# Reshaping a minibinder for a CheX-like domain

The surface this binder covers is a patch of helix and loop, mixing hydrophobic and acidic side chains, on a chemotaxis phosphatase CheX-like domain-containing protein from unclassified Verrucomicrobiota. Every structure and outcome here reflects a prediction model's view of the interface, with nothing measured in a lab.

The target: MSADNISTLVNVTIEVLEGYAFMLGDSPKTGGTPVVLADPSWVVTISFAGSRAGSIGMVVSPALARQAAANLYAGGPAEISDDQAQDAVKELLNIVCGHYLHKDEANEAVIDFAAPALQSVTREGAVRYVNGKPQAALVVEGHPLLLFIED

The starting 93-residue minibinder: SSEEEEEEEEARRELVKEVMEEAEEVREKLEEVIERKEALGGEVDPEIEEEVEELAEEFKALLEKFRANLRFVTPRQKEKMVEAMPALRKARQ

Backbone model:
């Protein structure tokens, strides 16, 4: 695992949240309260292949996803559905992936990345899913968000 | 009535303009804080840290108003808000 890769993913994600969703993300302070994932959580992943192969993902609460959807779809439905919330975090991850790959390989285009996938899991299921993977936690306006890299 | 709807929309657009003006003021104060922190060379000054927290709370309140009125925000205003957000991140570092 490269510390540069997870740090890049964190920085890109914060920039995307600011620029597309107008949401502020913070890294938790050392020695502070640990970030506790929501129950249920949504695990969102996106895979890519080409000169570099792998996957990145995030674990989000449904509440965070609804807030992101409300911000992204301004002027849309008065009530955000689960489908809209899921679409919003998939879209955000798609944008994150594009910026992440560009920053990591600035001189060479990385190829295709698939449509994002999402699954609903328990808190414990999310912990197991990311166990052993490079990861970093954020707090996004009071909501937990966990970033991770796969293979 | 149609006239009442136009007045409400106008009021919302004026609110957004006020939010943008206040956000720019907070951005300027954050830039001053960044310069003062750089002058300290990494030393922590509790008064500066308190000022950052006060500006952060003010900025968050403005951002909430901004998001609540997104349908009345122009694309240029969105760009300006995006440009202002890094100042808070930098000041907190």
């Amino acid at each position: 695992m490269s510390a540069d890769n997870i740090s890049t993913l964190v920085n890109v994600t914060i920039e995307v949240l600011e620029g597309y969703a107008f949401m502020l993300g913070d890294s938790p302070k050392t020695g502070g309260t640990p970030v506790v994932l929501a129950d249920p959580s949504w695990v969102v992943t996106i895979s890519f292949a080409g000169s570099r192969a792998g996957s990145i993902g995030m674990v989000v609460s449904p509440a965070l996803a609804r807030q992101a959807a409300a911000n992204l779809y301004a002027g849309g439905p008065a009530e955000i559905s689960d489908d809209q919330a899921q679409d919003a975090v998939k879209e955000l991850l798609n944008i994150v992936c594009g910026h992440y790959l560009h920053k990591d390989e600035a001189n060479e285009a990385v190829i295709d990345f698939a449509a994002p996938a999402l699954q609903s899991v328990t808190r414990e299921g999310a912990v197991r899913y990311v166990n052993g993977k490079p990861q970093a936690a954020l707090v996004v306006e009071g909501h937990p968000l966990l970033l991770f890299i796969e293979d | 009535s149609s006239e009442e709807e136009e007045e409400e929309e106008e009021a919302r657009r004026e609110l957004v303009k006020e939010v943008m003006e206040e956000a720019e003021e907070v951005r300027e104060k954050l830039e001053e804080v960044i310069e003062r922190k750089e002058a300290l060379g990494g030393e922590v000054d509790p008064e500066i840290e308190e000022e950052v927290e006060e500006l952060a709370e003010e900025f968050k309140a403005l951002l909430e108003k901004f998001r609540a009125n997104l349908r009345f925000v122009t694309p240029r205003q969105k760009e300006k808000m995006v440009e202002a957000m890094p100042a808070l991140r930098k000041a907190r570092q």

The binder's second and third helices lie over the target's loop residues F22 and L24, with the target's E18 and E141 nearby. Each round makes swaps in the incumbent, the best binder so far.

1. Binder R71 touches target G75, V82 meets target G19 and F22, and M85 lies against target E18, F22 and L24. Are R71K, V82A and M85L tolerated without loss of affinity? Yes, predicted affinity even improves, making this the incumbent. K71 skims target A74 and G75, A82 keeps only G19, L85 retains methionine's partners, and binder R89 settles against E18. A smaller residue opposite the glycine may let the helix sit closer.

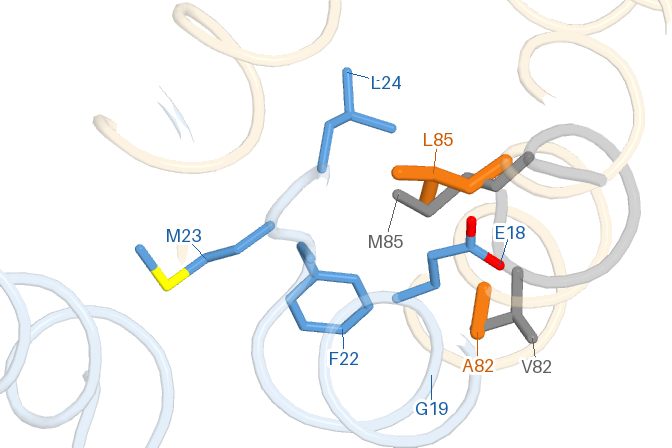
M85L and V82A near target E18, G19, F22 and L24, with old side chains gray, new ones orange and target residues blue. Throughout, dashed lines are the polar contacts of just the one model drawn; the text counts only contacts that most of the models share.

2. Binder R67 rests on target F22, hydrogen-bonds to its backbone and forms a salt bridge with target E141, while K71 skims target A74 and G75. Would R67Y with K71S bind less well than the incumbent? Yes, far less well in the prediction, with no dependable placement. Tyrosine cannot supply arginine's positive charge, a likely cost.

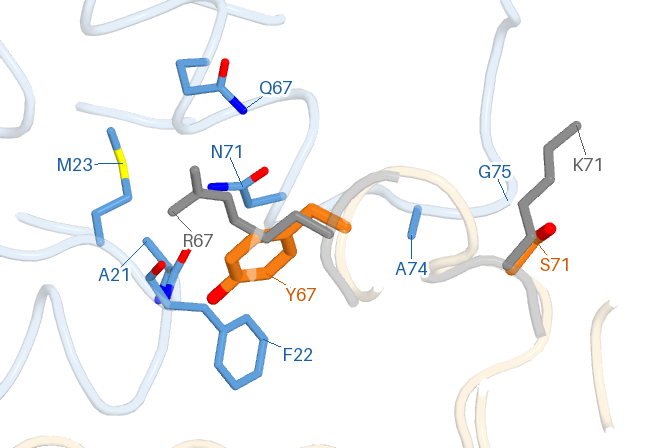
R67Y and K71S, overlaid on the earlier pose, near target F22, N71 and G75.

3. Binder R27 has no steady target contact, K60 touches target L24, and A82 faces target G19. What verdict describes the predicted effect of R27A, K60Y and A82V on binding? Decline, so the incumbent stays. Y60 reaches target L24 and E141, V82 regains target F22, and binder L63 leaves L24. These contacts do not explain the drop.

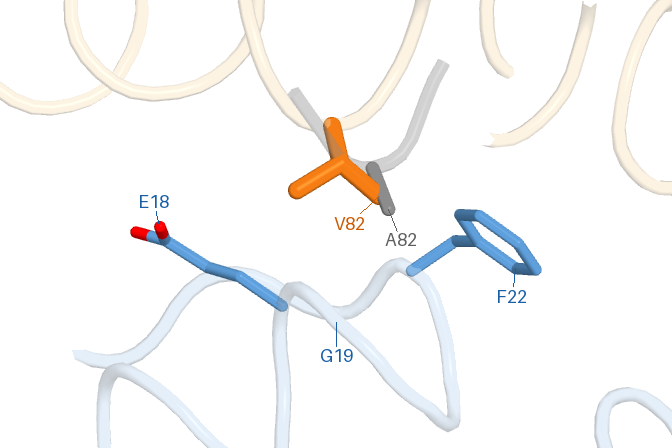
A82V beside target E18, G19 and F22.

4. Binder L70 nestles against target F22, N71 and A74, K71 brushes target A74 and G75, and K78 leans on F22. Following L70M, K71R and K78N, how does binding compare with the incumbent's? It is predicted to be much worse, and the docking is uncertain. Arginine at 71 was present at the start, so suspicion falls on the altered packing around F22.

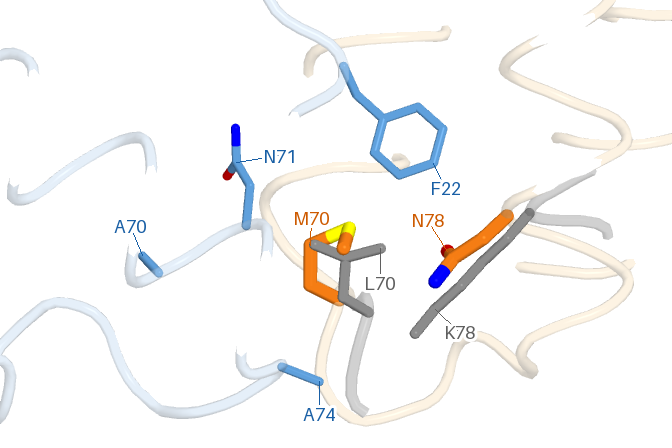
L70M and K78N near target F22, N71 and A74.

5. Binder R67 links target F22 and E141, K78 flanks F22, and A82 faces target G19. What would you anticipate from R67L, K78V and A82E? A steep decline in predicted binding, with no reliable pose. Leucine cannot make arginine's polar bonds, valine has less reach than lysine, and glutamate may be repelled by target E18.

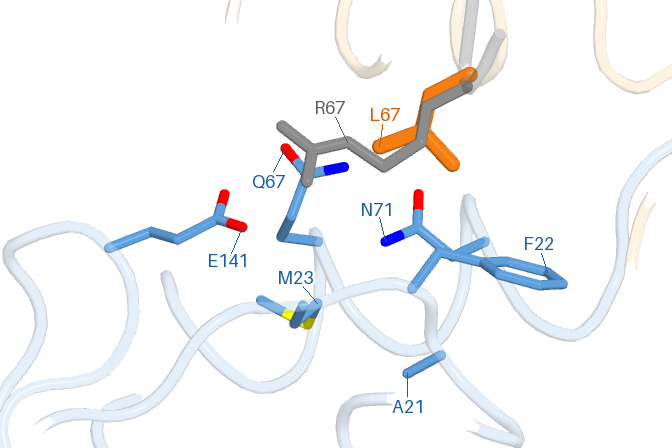
R67L, overlaid on the earlier pose, near target F22 and E141.

6. Binder L63 touches target L24, and F66 sits against target F22. Are L63F and F66M tolerated? No, predicted affinity falls sharply and the model cannot place the binder with confidence. Both positions remain hydrophobic, which suggests that shape matters too.

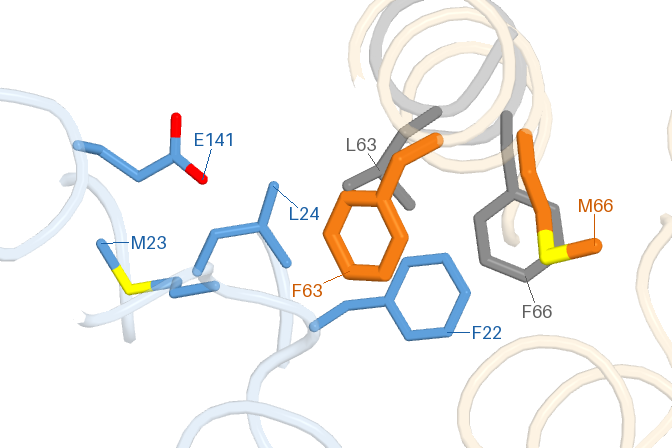
L63F and F66M near target F22, M23, L24 and E141.

7. Binder V44, in a loop, has no steady target contact, while K60 touches target L24. Would V44I with K60W bind less well than the incumbent? No, it is predicted to bind better, and it takes over. W60 spans target L24 and E141, binder L63 leaves L24, and I44 makes no lasting contact. The broad indole may cover L24 well, but tyrosine reached the same residues in round 3's losing variant, so contacts alone cannot settle the credit.

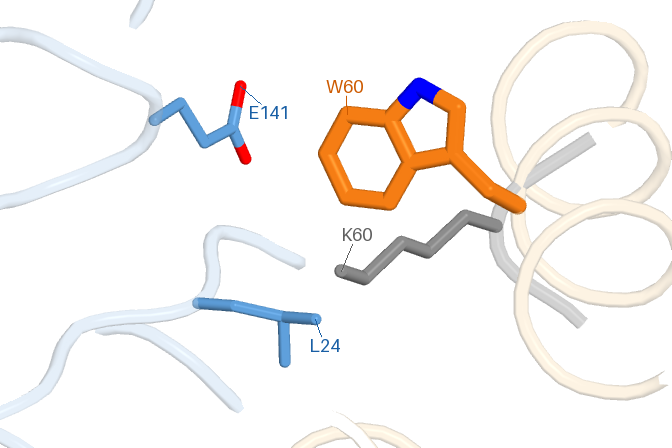
K60W beside target L24 and E141.

8. Binder L88 rests on target L24, and R92 grazes target L24 and D26. What do L88D and R92L do to predicted binding? Collapse, leaving no trustworthy pose. Aspartate puts a charge against a hydrophobic residue, while leucine removes a positive charge near acidic D26. Either could hurt.

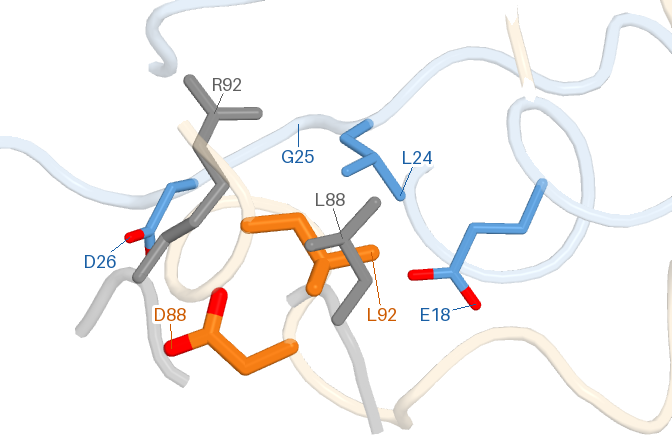
L88D and R92L, overlaid on the earlier pose, near target L24 and D26.

9. Binder K71 now touches target G75, and L85 meets target E18 and F22. How does the binder compare with the incumbent after K71S and L85N? Modelled binding is far worse, and its position is unresolved. Polar asparagine probably makes a poor neighbor for F22, though K71S also featured in round 2's loss and may contribute.

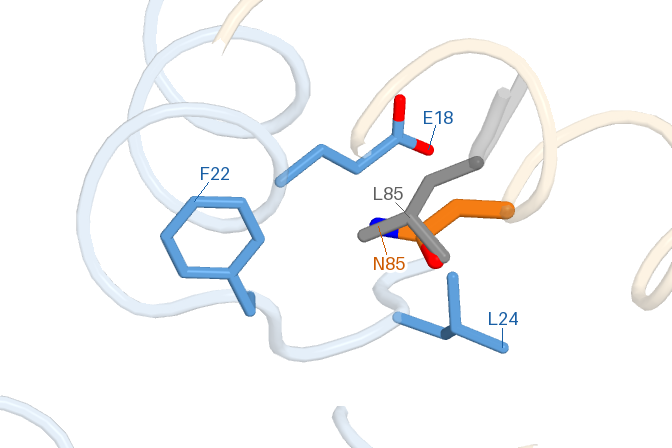
L85N near target E18, F22 and L24.

10. Binder K78 leans on target F22, while R89 lies along target I14 and E18, forming a salt bridge with the latter. What would you expect from K78Q and R89I? A large drop in computed affinity, with no firm docking. Both swaps remove positive charge facing an acidic target, and isoleucine cannot pair with E18.

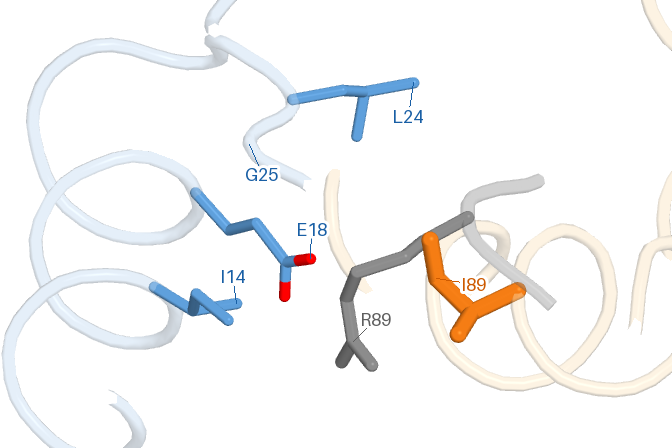
R89I, overlaid on the earlier pose, near target I14 and E18.

11. Binder L63 only grazes target F22, R67 bonds to F22 and target E141, and K78 flanks F22. Can the binder absorb L63I, R67D and K78Q without losing affinity? No, the predicted loss is severe and the pose unreliable. Aspartate at 67 would plausibly turn attraction to E141 into repulsion.

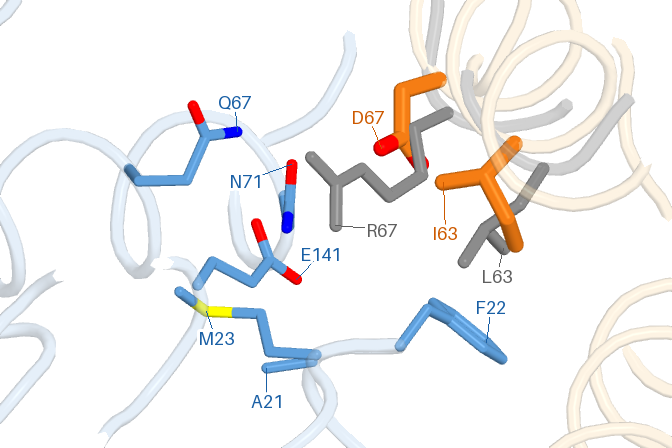
R67D and L63I, overlaid on the earlier pose, near target F22 and E141.

12. Binder F66 and K78 both touch target F22, and L88 touches target L24. Would F66I, K78R and L88F bind less well than the incumbent? Yes, far less well by prediction, without a settled pose. Charge and hydrophobic character are preserved, so poor fit seems likely. As in round 6, position 66 has lost its ring.

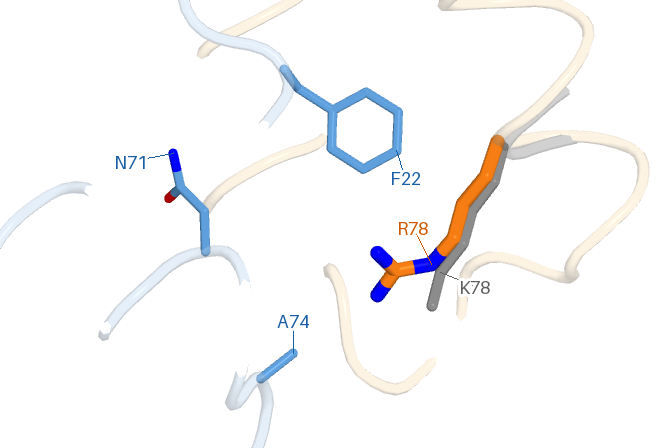
K78R, overlaid on the earlier pose, near target F22, N71 and A74.

13. Binder E64 has no steady target contact, K71 touches target G75, and L85 meets target E18 and F22. Which word sums up E64Q, K71R and L85M for predicted binding? Improvement, and all three carry forward. M85 adds target L24, R71 skims target A74 and G75, and Q64 has no regular partner. Methionine's reach may help, as may shedding a negative charge. Two of round 1's swaps are now reversed, so neither is essential to an improved design.

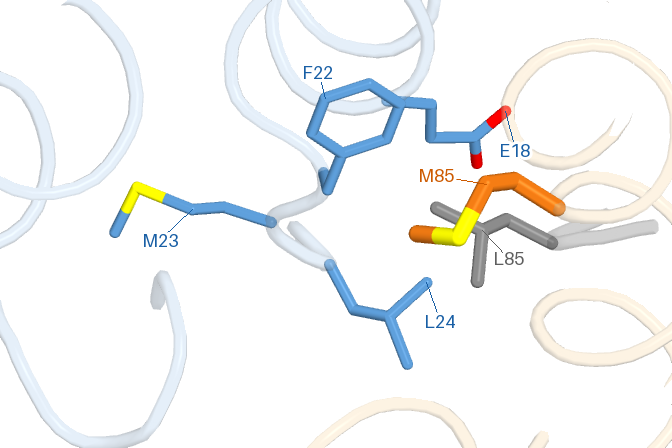
L85M beside target E18, F22, M23 and L24.

14. Binder R67 engages target F22 and E141, R89 engages target I14 and E18, and R92 rests on target L24. Where do R67Y, R89L and R92L leave the binder relative to the incumbent? Far behind in predicted binding, with its placement in doubt. Neither salt bridge can survive these swaps, and extra hydrophobic surface apparently cannot compensate.

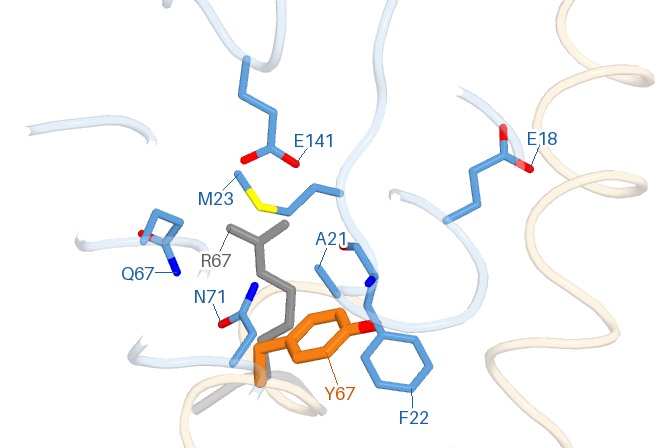
R67Y, overlaid on the earlier pose, near target F22 and E141.

15. Binder L63 brushes target F22, K78 leans on it, and A82 faces target G19. What would you anticipate from L63A, K78Q and A82L? A major decline in predicted binding, with no convincing pose. Leucine may crowd G19, while the other swaps may loosen the packing around F22.

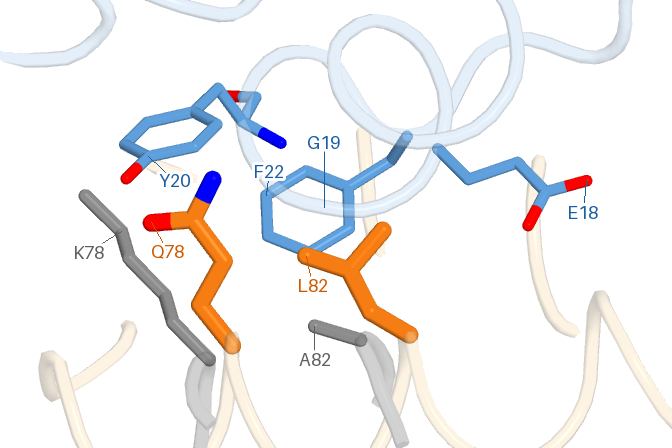
A82L and K78Q, overlaid on the earlier pose, near target G19 and F22.

The best design is round 13's, with a confidently modelled interface and far better predicted binding than the start. Its net swaps are V44I, K60W, E64Q and V82A.

Its sequence: SSEEEEEEEEARRELVKEVMEEAEEVREKLEEVIERKEALGGEIDPEIEEEVEELAEEFWALLQKFRANLRFVTPRQKEKMAEAMPALRKARQ

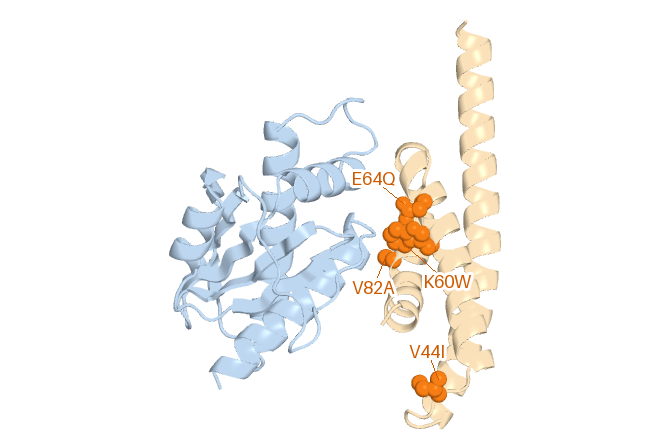
The final complex, with the target pale blue, the binder pale orange and side chains that differ from the start as orange spheres.

So what does this target want? No swap was tested alone, so the evidence comes from combinations. The predictions favor enclosing target F22 with the binder's aromatic F66, hydrophobic L70, M81 and M85, and the long side chain of K78. Leucine also serves at 85. Target L24 is covered by binder W60, M85, L88 and R92, and a small alanine at binder position 82 appears to suit target G19.

Around that hydrophobic center, the predictions favor binder R67, which bonds to the target's F22 backbone and E141, and R89, which pairs with target E18. They argue against replacing either arginine or K78, putting short polar or acidic residues at 85 or 88, adding bulk at 82, or assuming that any hydrophobic residue can stand in for F66.